The target is an alpha/beta fold hydrolase from Bacillaceae, possibly one domain of it: MKQTEIILPHYNKNEWLAASFTIPTNIHAILIVCHGLTGNKTGPQMFQKSLAKWLAEEQILVVRFDFRGSGDSSGIFYQTNFKEMITDTELVTNYIQKQYPNKKIFYSGLSIGAIVSTIVAIKKNAPGNIIISSDLAEGTFGTTTQTIRNGEFYLCKRFWEERSSINIRNMLKESSIKSKLFFGEKDSKVKKAAKDMNSILSSKSYKDMDHLFGDYKTRKKLAKDVAEFIKSCLEGL

The starting binder is a nanobody: QVQLVESGGGLVQAGGSLRLSCAASGFTDPIKVAAWYRQAPGKEREWVAAIGKSGSSTKYADSVKGRFTISRDNAKNTVYLQMNSLKPEDTAVYYCYVASKDIYWGQGTQVTVSA

Computed backbone of the complex, before any changes:
Amino acid sequence: MKQTEIILPHYNKNEWLAASFTIPTNIHAILIVCHGLTGNKTGPQMFQKSLAKWLAEEQILVVRFDFRGSGDSSGIFYQTNFKEMITDTELVTNYIQKQYPNKKIFYSGLSIGAIVSTIVAIKKNAPGNIIISSDLAEGTFGTTTQTIRNGEFYLCKRFWEERSSINIRNMLKESSIKSKLFFGEKDSKVKKAAKDMNSILSSKSYKDMDHLFGDYKTRKKLAKDVAEFIKSCLEGL
Amino acid sequence: QVQLVESGGGLVQAGGSLRLSCAASGFTDPIKVAAWYRQAPGKEREWVAAIGKSGSSTKYADSVKGRFTISRDNAKNTVYLQMNSLKPEDTAVYYCYVASKDIYWGQGTQVTVSA
Repeated sequence: MKQTEIILPHYNKNEWLAASFTIPTNIHAILIVCHGLTGNKTGPQMFQKSLAKWLAEEQILVVRFDFRGSGDSSGIFYQTNFKEMITDTELVTNYIQKQYPNKKIFYSGLSIGAIVSTIVAIKKNAPGNIIISSDLAEGTFGTTTQTIRNGEFYLCKRFWEERSSINIRNMLKESSIKSKLFFGEKDSKVKKAAKDMNSILSSKSYKDMDHLFGDYKTRKKLAKDVAEFIKSCLEGL
Repeated sequence: QVQLVESGGGLVQAGGSLRLSCAASGFTDPIKVAAWYRQAPGKEREWVAAIGKSGSSTKYADSVKGRFTISRDNAKNTVYLQMNSLKPEDTAVYYCYVASKDIYWGQGTQVTVSA
């Protein structure tokens, strides 16, 4: 297992994405990971970093990256928007396709990051799409600059306008990609959404687990369950 | 033939300063992003700072903010790292990193900060 940290130049040559690669000895599939809002490629309490280690033990190359405005990537958080996050994910996809042209690429996302990863997975006709702790909510989220995290952060008008225009559940319903939702049963909004989405995606729940998967042992089980989903998608090709 | 040559490393006392240079030659495409990484003995290589093509976009690791400054001279095809207020924990091999069409690493230069 090899860890590699790189800086990828963006299409705007003054911008870049910071990425981390967890590379198994033998690569059966590639997983690109989209972090949640206000997060980074390490994730809360090392969530995404820990999953990357366990998934690489299952022969999955894991690519974690920071969206522009987050972590070690260029840009400013308050300018974050969905068009940019989709473009960032596509840039990472294009880089990894060049490095491993014959490997299948899967997408995953946590919370808001799952909306981005699902959009890209549909666009790329991915063999599978992993959704973690996301209700994939639709509707109106606002048209003006708003604060989040009790005023600690704010996001520009464009983020909220783009969020409100995305009908992600309808996009999934119209697509043929295989998607699976993984969530903790204490995450009441996501639990309800899983029931509502029962006809468009499968799901797996974890008893006594919260939005961020706070329990280390359950995170390890999540990694194994994600690896099994990826394997099942590969066998169906 | 692409080459990255780091210079400016050495031994310095805590509180001192060093300036690293990375001269790039043999590139057929413009250098887009440049960065510095470092690796201390027994540790993983870590990112220190990055700079975009124009030089106006810079970012630093939290451990070096306010002490280190990355810059570039596009006419000389050279990337710099000014290191001030050096601490023993800054002791590492420092690597130049350049992205153009492809990604390139320098061979590294040793920086040693004595207490």

The site centres on a target strand running from Glu5 to Pro9, along with Lys13, Asn14 and Trp16. Around these lie the loop from Ser70 to Gly75 and the helical residues Lys49, Lys53, Tyr95 and Lys98. Numbering is sequential along each chain, with no antibody scheme, and every swap is in the binder. All structures and binding effects described here are computed predictions rather than measurements.

What happens with Val33Ile and Ala99Trp? Val33, in CDR1, rests on target Ile7, Pro9 and Trp16, and Ala99, in CDR3, on Pro9. Predicted affinity rises, and this variant becomes the current lead. Ile33 adds target Leu8, while Trp99 spans Leu8, Pro9 and Tyr95. Covering more nonpolar surface probably helps, though the two swaps cannot be separated here.

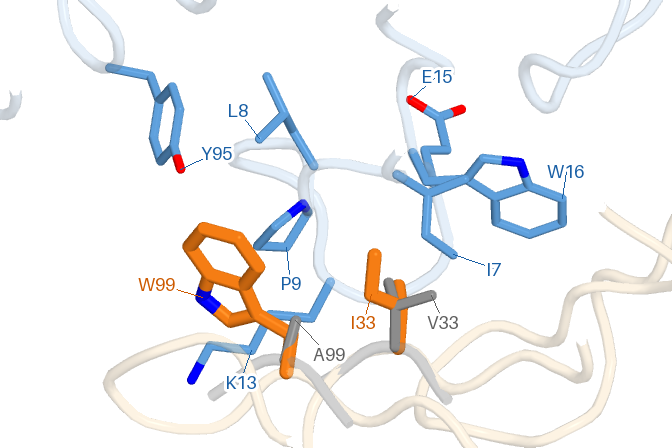
Val33Ile and Ala99Trp near target Leu8, Pro9 and Tyr95, with old side chains gray, new ones orange and target residues blue. Only one of the repeated predictions is pictured each time, with dashes for its possible hydrogen bonds; the text goes by what most predictions agree on, which may be fewer bonds.

How do Ile33Leu, Ser57Arg, Lys59Arg and Tyr97Phe fare? Ile33 lies against the target strand and Trp16. Ser57, Lys59 and Tyr97 hydrogen-bond to the target backbone at Asn14, Gly71/Ser73 and Ile7, respectively. The variant is far inferior by the score and has no reliable pose. Phenylalanine lacks tyrosine's hydroxyl, and the arginines may not fit the old bonding geometry.

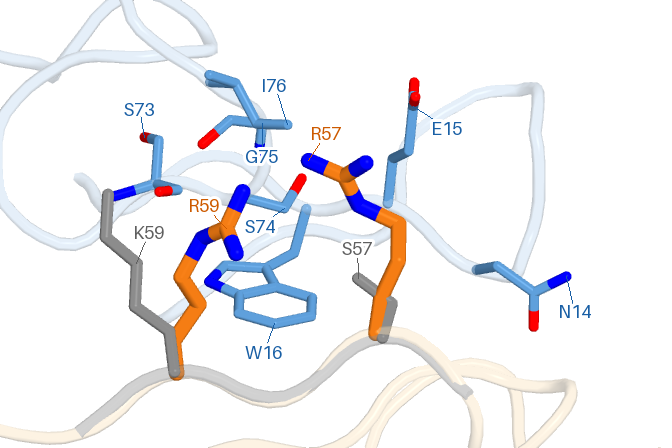
Lys59Arg and Ser57Arg, laid onto the lead's pose, near target Asn14, Trp16 and Ser73.

What about Ala35Gly with Lys53Leu? Ala35 touches target Ile7. Binder Lys53, in CDR2, lies against the like-charged target Lys13 and bonds through its backbone to Lys13 and Asn14. The pair is predicted to be very damaging, and the complex cannot be placed with confidence. Glycine may loosen the binder's strand, and leucine may suit this polar spot poorly.

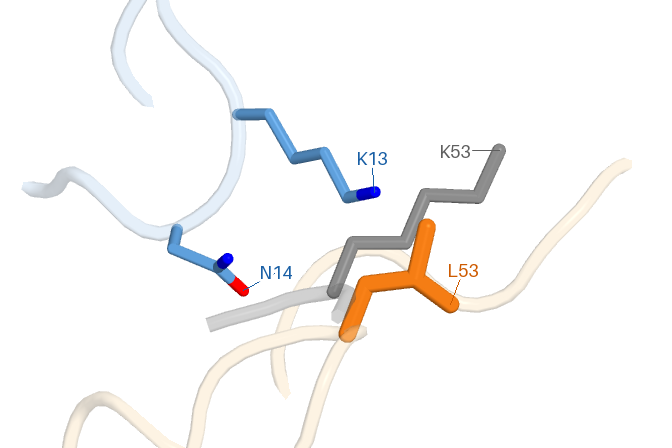
Lys53Leu beside target Lys13 and Asn14.

Is there room for Gly52Ala and Gly55Trp? Both CDR2 glycines graze target Asn14, and Gly52 also brushes Lys13 and Trp16. Predicted affinity falls sharply. Ala52 meets Asn14 and Trp16, but Trp55 finds no lasting partner, and binder Tyr37 and Lys53 lose hydrogen bonds to the target backbone. The loop may need glycine's flexibility at 55.

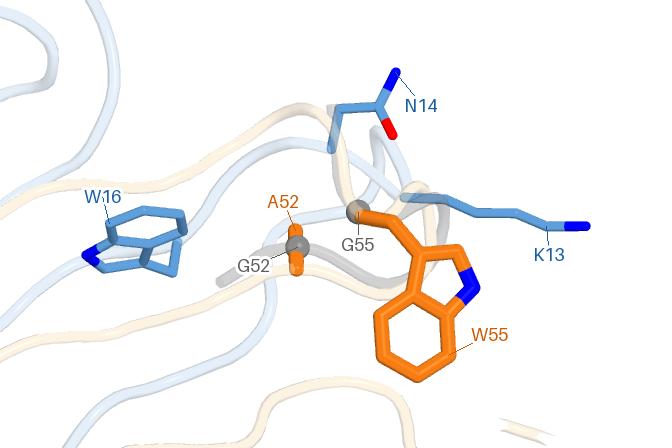
Gly52Ala and Gly55Trp near target Lys13, Asn14 and Trp16.

Where do Ile33Leu, Ala35Phe, Ser54Gly and Tyr97Glu take us? Ile33, Ala35 and Tyr97 all contact target Ile7, while Ser54 hydrogen-bonds to target Asn14. The variant is predicted to bind far more weakly, with no dependable pose. Crowding Ile7 with a ring while putting a charge beside it could disrupt the nonpolar centre.

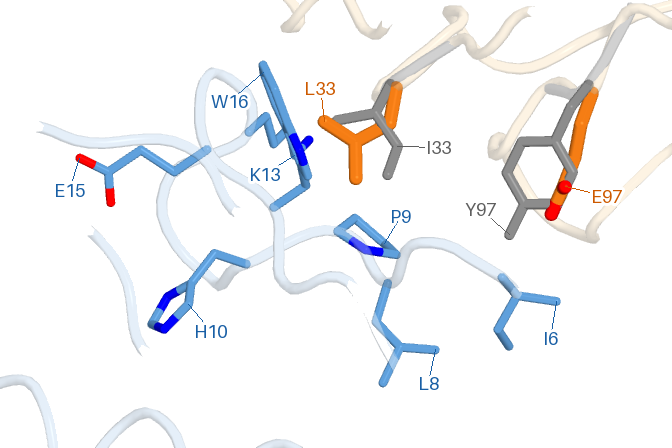
Ile33Leu and Tyr97Glu, overlaid on the lead's pose, near target Ile6, Leu8, Pro9 and Trp16.

What follows from Lys53Arg, Ser54Tyr, Gly55Ala and Thr58Arg in CDR2? The first three positions face target Lys13 or Asn14, and Thr58 only skims target Trp16. This variant is inferior by the score. The backbone bonds of 53 and 54 survive, but Tyr54 leans on Asn14 without serine's additional hydrogen bond, and Ile33 loses Trp16. Those losses, or again replacing Gly55, may account for it.

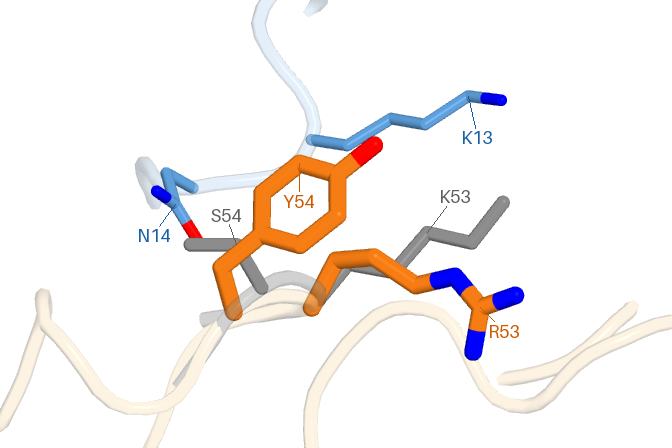
Lys53Arg and Ser54Tyr beside target Lys13 and Asn14.

What do you expect of Lys32Leu, Ile33Asn, Gly52Ala and Ser57Val? Lys32 touches target Pro9 and Lys13, Ile33 covers the strand and Trp16, Gly52 grazes Asn14, and Ser57 bonds to Asn14's backbone. The set is predicted to be severely damaging, and no convincing pose emerges. It plausibly mismatches both surfaces, putting an amide in a nonpolar patch and removing a hydroxyl from a polar one.

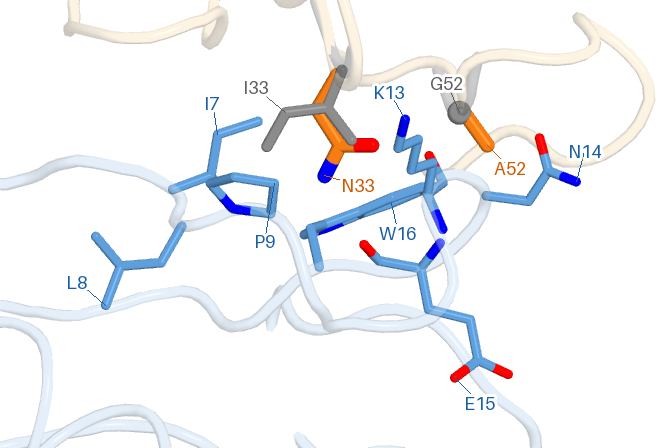
Ile33Asn and Gly52Ala, placed on the lead's pose, near target Ile7, Pro9, Asn14 and Trp16.

How about the conservative pair Ile51Leu and Thr58Ser? Each old residue makes only glancing contact with target Trp16. Predicted affinity falls steeply. The replacements touch Trp16 just as lightly, while Ile33 loses target Leu8 and Tyr37 gains packing on target Ile7. These small shifts do not explain so large a drop.

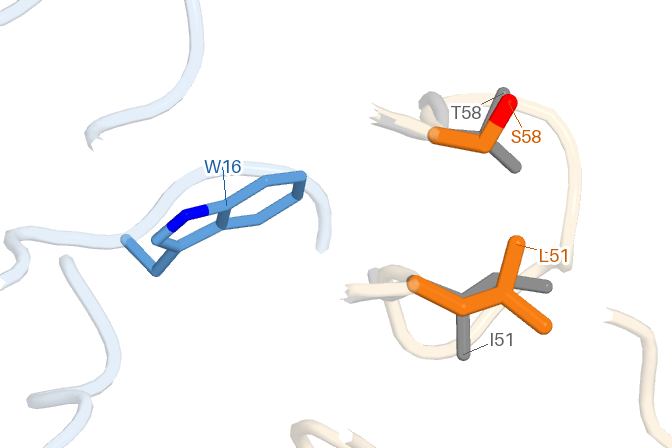
Ile51Leu and Thr58Ser near target Trp16.

What comes of Ala50Asn, Gly52Ser, Lys53Tyr and Trp99Met? Ala50 sits on target Trp16, Gly52 and Lys53 adjoin target Lys13 and Asn14, and Trp99 covers Leu8, Pro9 and Tyr95. The variant is far inferior by the score, its placement uncertain. Adding polarity against Trp16 and removing the broad ring at 99 are both possible causes.

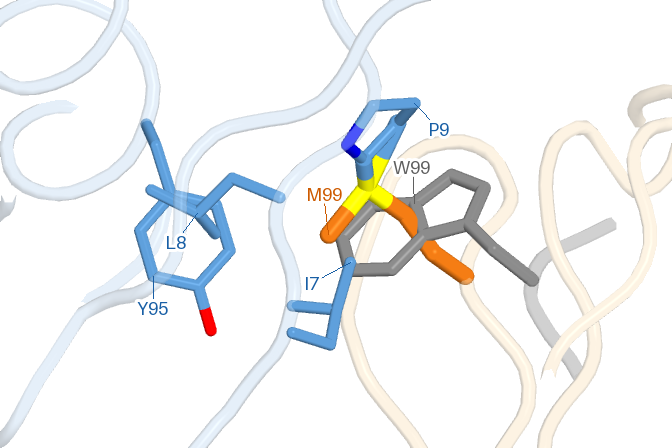
Trp99Met near target Leu8, Pro9 and Tyr95.

How do Lys32Glu, Ile33Val, Gly52Ser and Ile103Pro compare? Lys32 touches target Pro9 and Lys13, Ile33 the strand and Trp16, and Ile103 target Ile6, while Gly52 lightly meets Asn14. This variant is predicted to bind more tightly and becomes the current lead. Glu32 keeps Pro9, Val33 gives up Leu8, and Pro103 makes little contact. Ser52 settles against Asn14, to which binder Ser56 now hydrogen-bonds. Tyr37 trades its hydrogen bond for packing on target Glu5 and Ile7, and binder Lys53 largely releases Lys13. An acid near Lys13 and better contact with Asn14 may both contribute.

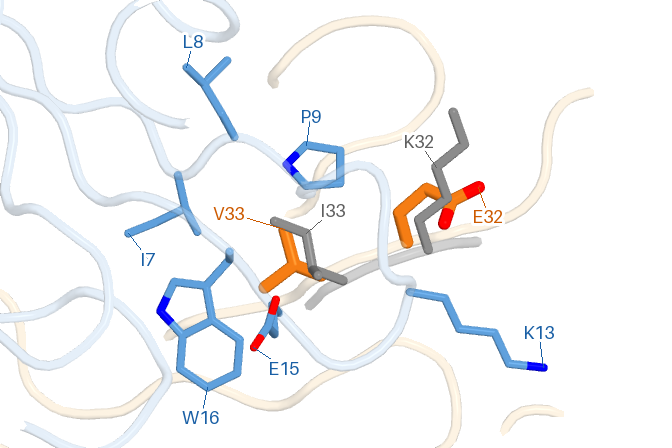
Ile33Val and Lys32Glu near target Ile7, Pro9, Lys13 and Trp16.

What about Val33Gly with Ser52Asp? Val33 contacts target Ile7, Pro9 and Trp16, and Ser52 contacts Asn14. Predicted affinity plunges, and the pose becomes unreliable. Glycine probably leaves a hole in the nonpolar centre, while aspartate may bury a charge.

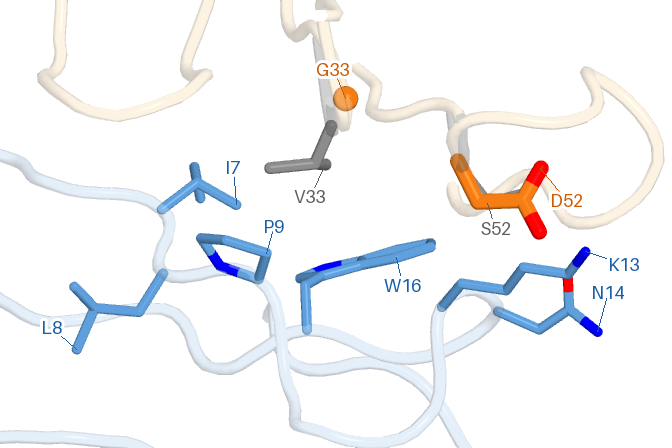
Val33Gly and Ser52Asp, laid onto the lead's pose, near target Ile7, Pro9, Asn14 and Trp16.

Can the large ring move within CDR3, through Trp99Ala and Pro103Phe? Trp99 now covers target Ile6, Leu8, Pro9 and Tyr95, whereas Pro103 just brushes Ile6 and Tyr95. The variant is predicted to bind more weakly. Ala99 keeps only Pro9, and Phe103 takes over Ile6, Leu8 and Tyr95. The same residues are touched, so a single ring bridging them may simply fit better.

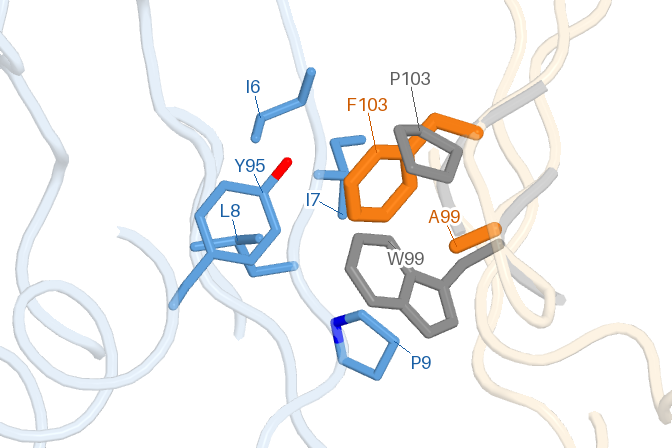
Trp99Ala and Pro103Phe near target Ile6, Leu8, Pro9 and Tyr95.

What is the effect of Lys53Glu and Ser57Asn? Binder Lys53 hardly meets target Lys13, and Ser57 bonds to the backbone of target Asn14. The pair is predicted to be advantageous, giving a new current lead. Asn57 retains that bond and also rests on Asn14 and Trp16. Ser52 gains a hydrogen bond to Asn14 as Ser54 loses one. Glu53 stays at the margin, so any benefit from it is probably longer-range attraction to Lys13.

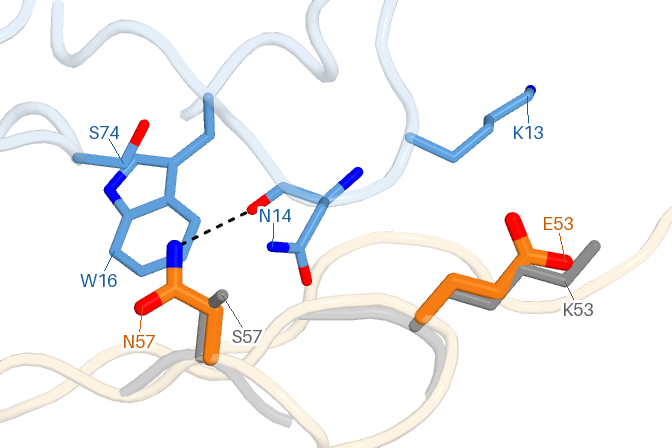
Ser57Asn and Lys53Glu near target Lys13, Asn14 and Trp16.

How do Lys59Tyr and Tyr97Phe turn out? Lys59 lies along target Trp16 and bonds to the backbone of Gly71 and Ser73. Tyr97 lies on target Ile6 and Ile7, bonding to Ile7's backbone. Predicted affinity falls a long way, with no trustworthy pose. As when these positions changed together before, disturbing backbone anchors is the likely cost, though neither is tested alone.

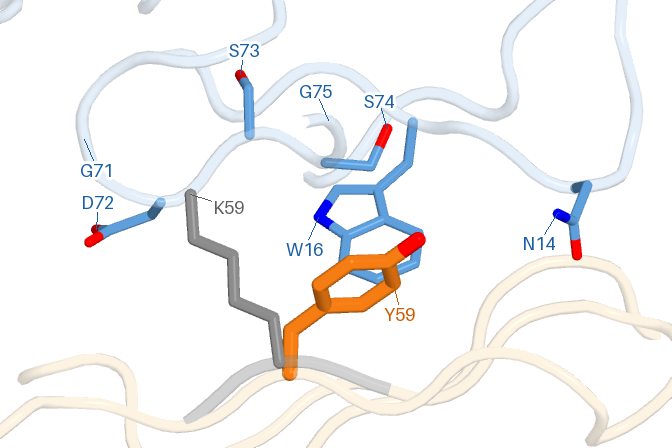
Lys59Tyr, overlaid on the lead's pose, near target Trp16, Gly71 and Ser73.

What happens with Ala50Val and Lys101Arg? Ala50 sits against target Trp16, and Lys101 scarcely reaches target Lys98. The variant is inferior by the score. Arg101 remains peripheral and Val50 adds target Ile7, but a hydrogen bond to Asn14 passes from Ser52 back to Ser54. The extra bulk at 50 may nudge CDR2 out of position.

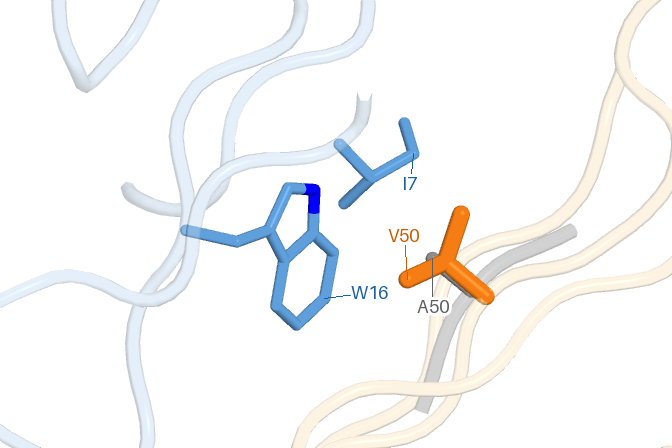
Ala50Val near target Ile7 and Trp16.

And if Ala50Val is paired with Asn57Tyr? Both old residues touch target Trp16, and Asn57 also bonds to Asn14's backbone. This variant is predicted to bind much more weakly. Val50 behaves as before, but Tyr57 loses both that bond and Trp16, and Ser56 no longer bonds to Asn14. The steeper fall suggests that tyrosine disturbs the network around Asn14.

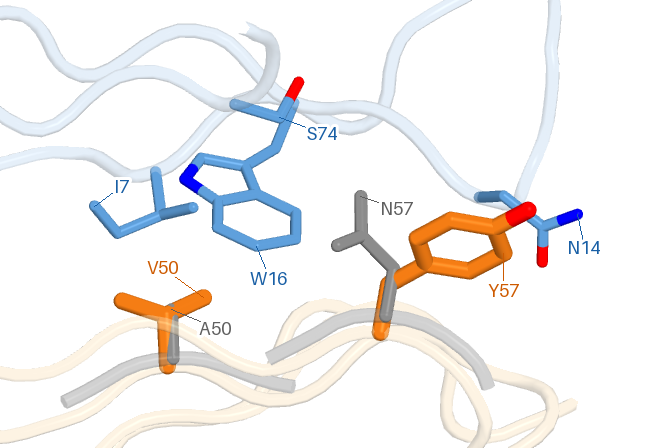
Asn57Tyr and Ala50Val near target Ile7, Asn14 and Trp16.

The best design overall carries Lys32Glu, Gly52Ser, Lys53Glu, Ser57Asn, Ala99Trp and Ile103Pro, with valine restored at 33. It is far superior to the start by the score, and its interface is predicted with confidence.

Its sequence is: QVQLVESGGGLVQAGGSLRLSCAASGFTDPIEVAAWYRQAPGKEREWVAAISESGSNTKYADSVKGRFTISRDNAKNTVYLQMNSLKPEDTAVYYCYVWSKDPYWGQGTQVTVSA

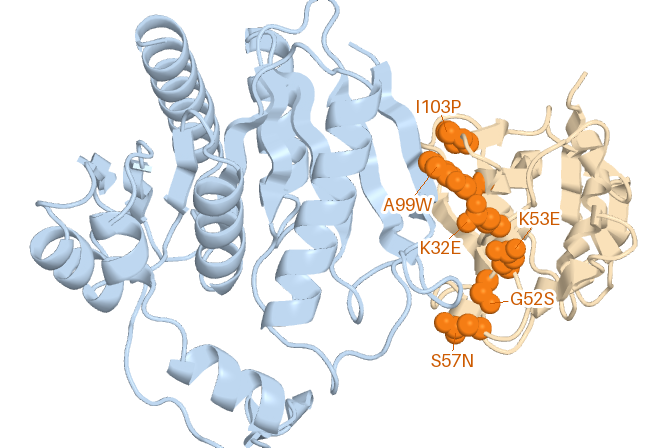
The whole final complex, target pale blue and binder pale orange, with side chains that differ from the start as orange spheres.

What, then, does this target want? The predictions favor a fitted nonpolar centre: valine or isoleucine at 33 against target Ile7, Pro9 and Trp16, a small alanine at 50, and tryptophan at 99 across Ile6, Leu8, Pro9 and Tyr95. They favor keeping Tyr97 and Lys59 to hydrogen-bond with the target backbone, and surrounding target Asn14 with the compact polar side chains of Ser52, Ser56 and Asn57. Acids appear to suit the rim, where the final model has salt bridges from binder Glu32 to target Lys13 and from binder Glu44 to target Lys49 and Lys53.

The predictions disfavor variants that hollow out the centre or make it polar, put bulky residues in CDR2, or replace Gly55, and even mild changes at 51 and 58 deserve caution. Because swaps always come in groups, each single-position preference remains an inference.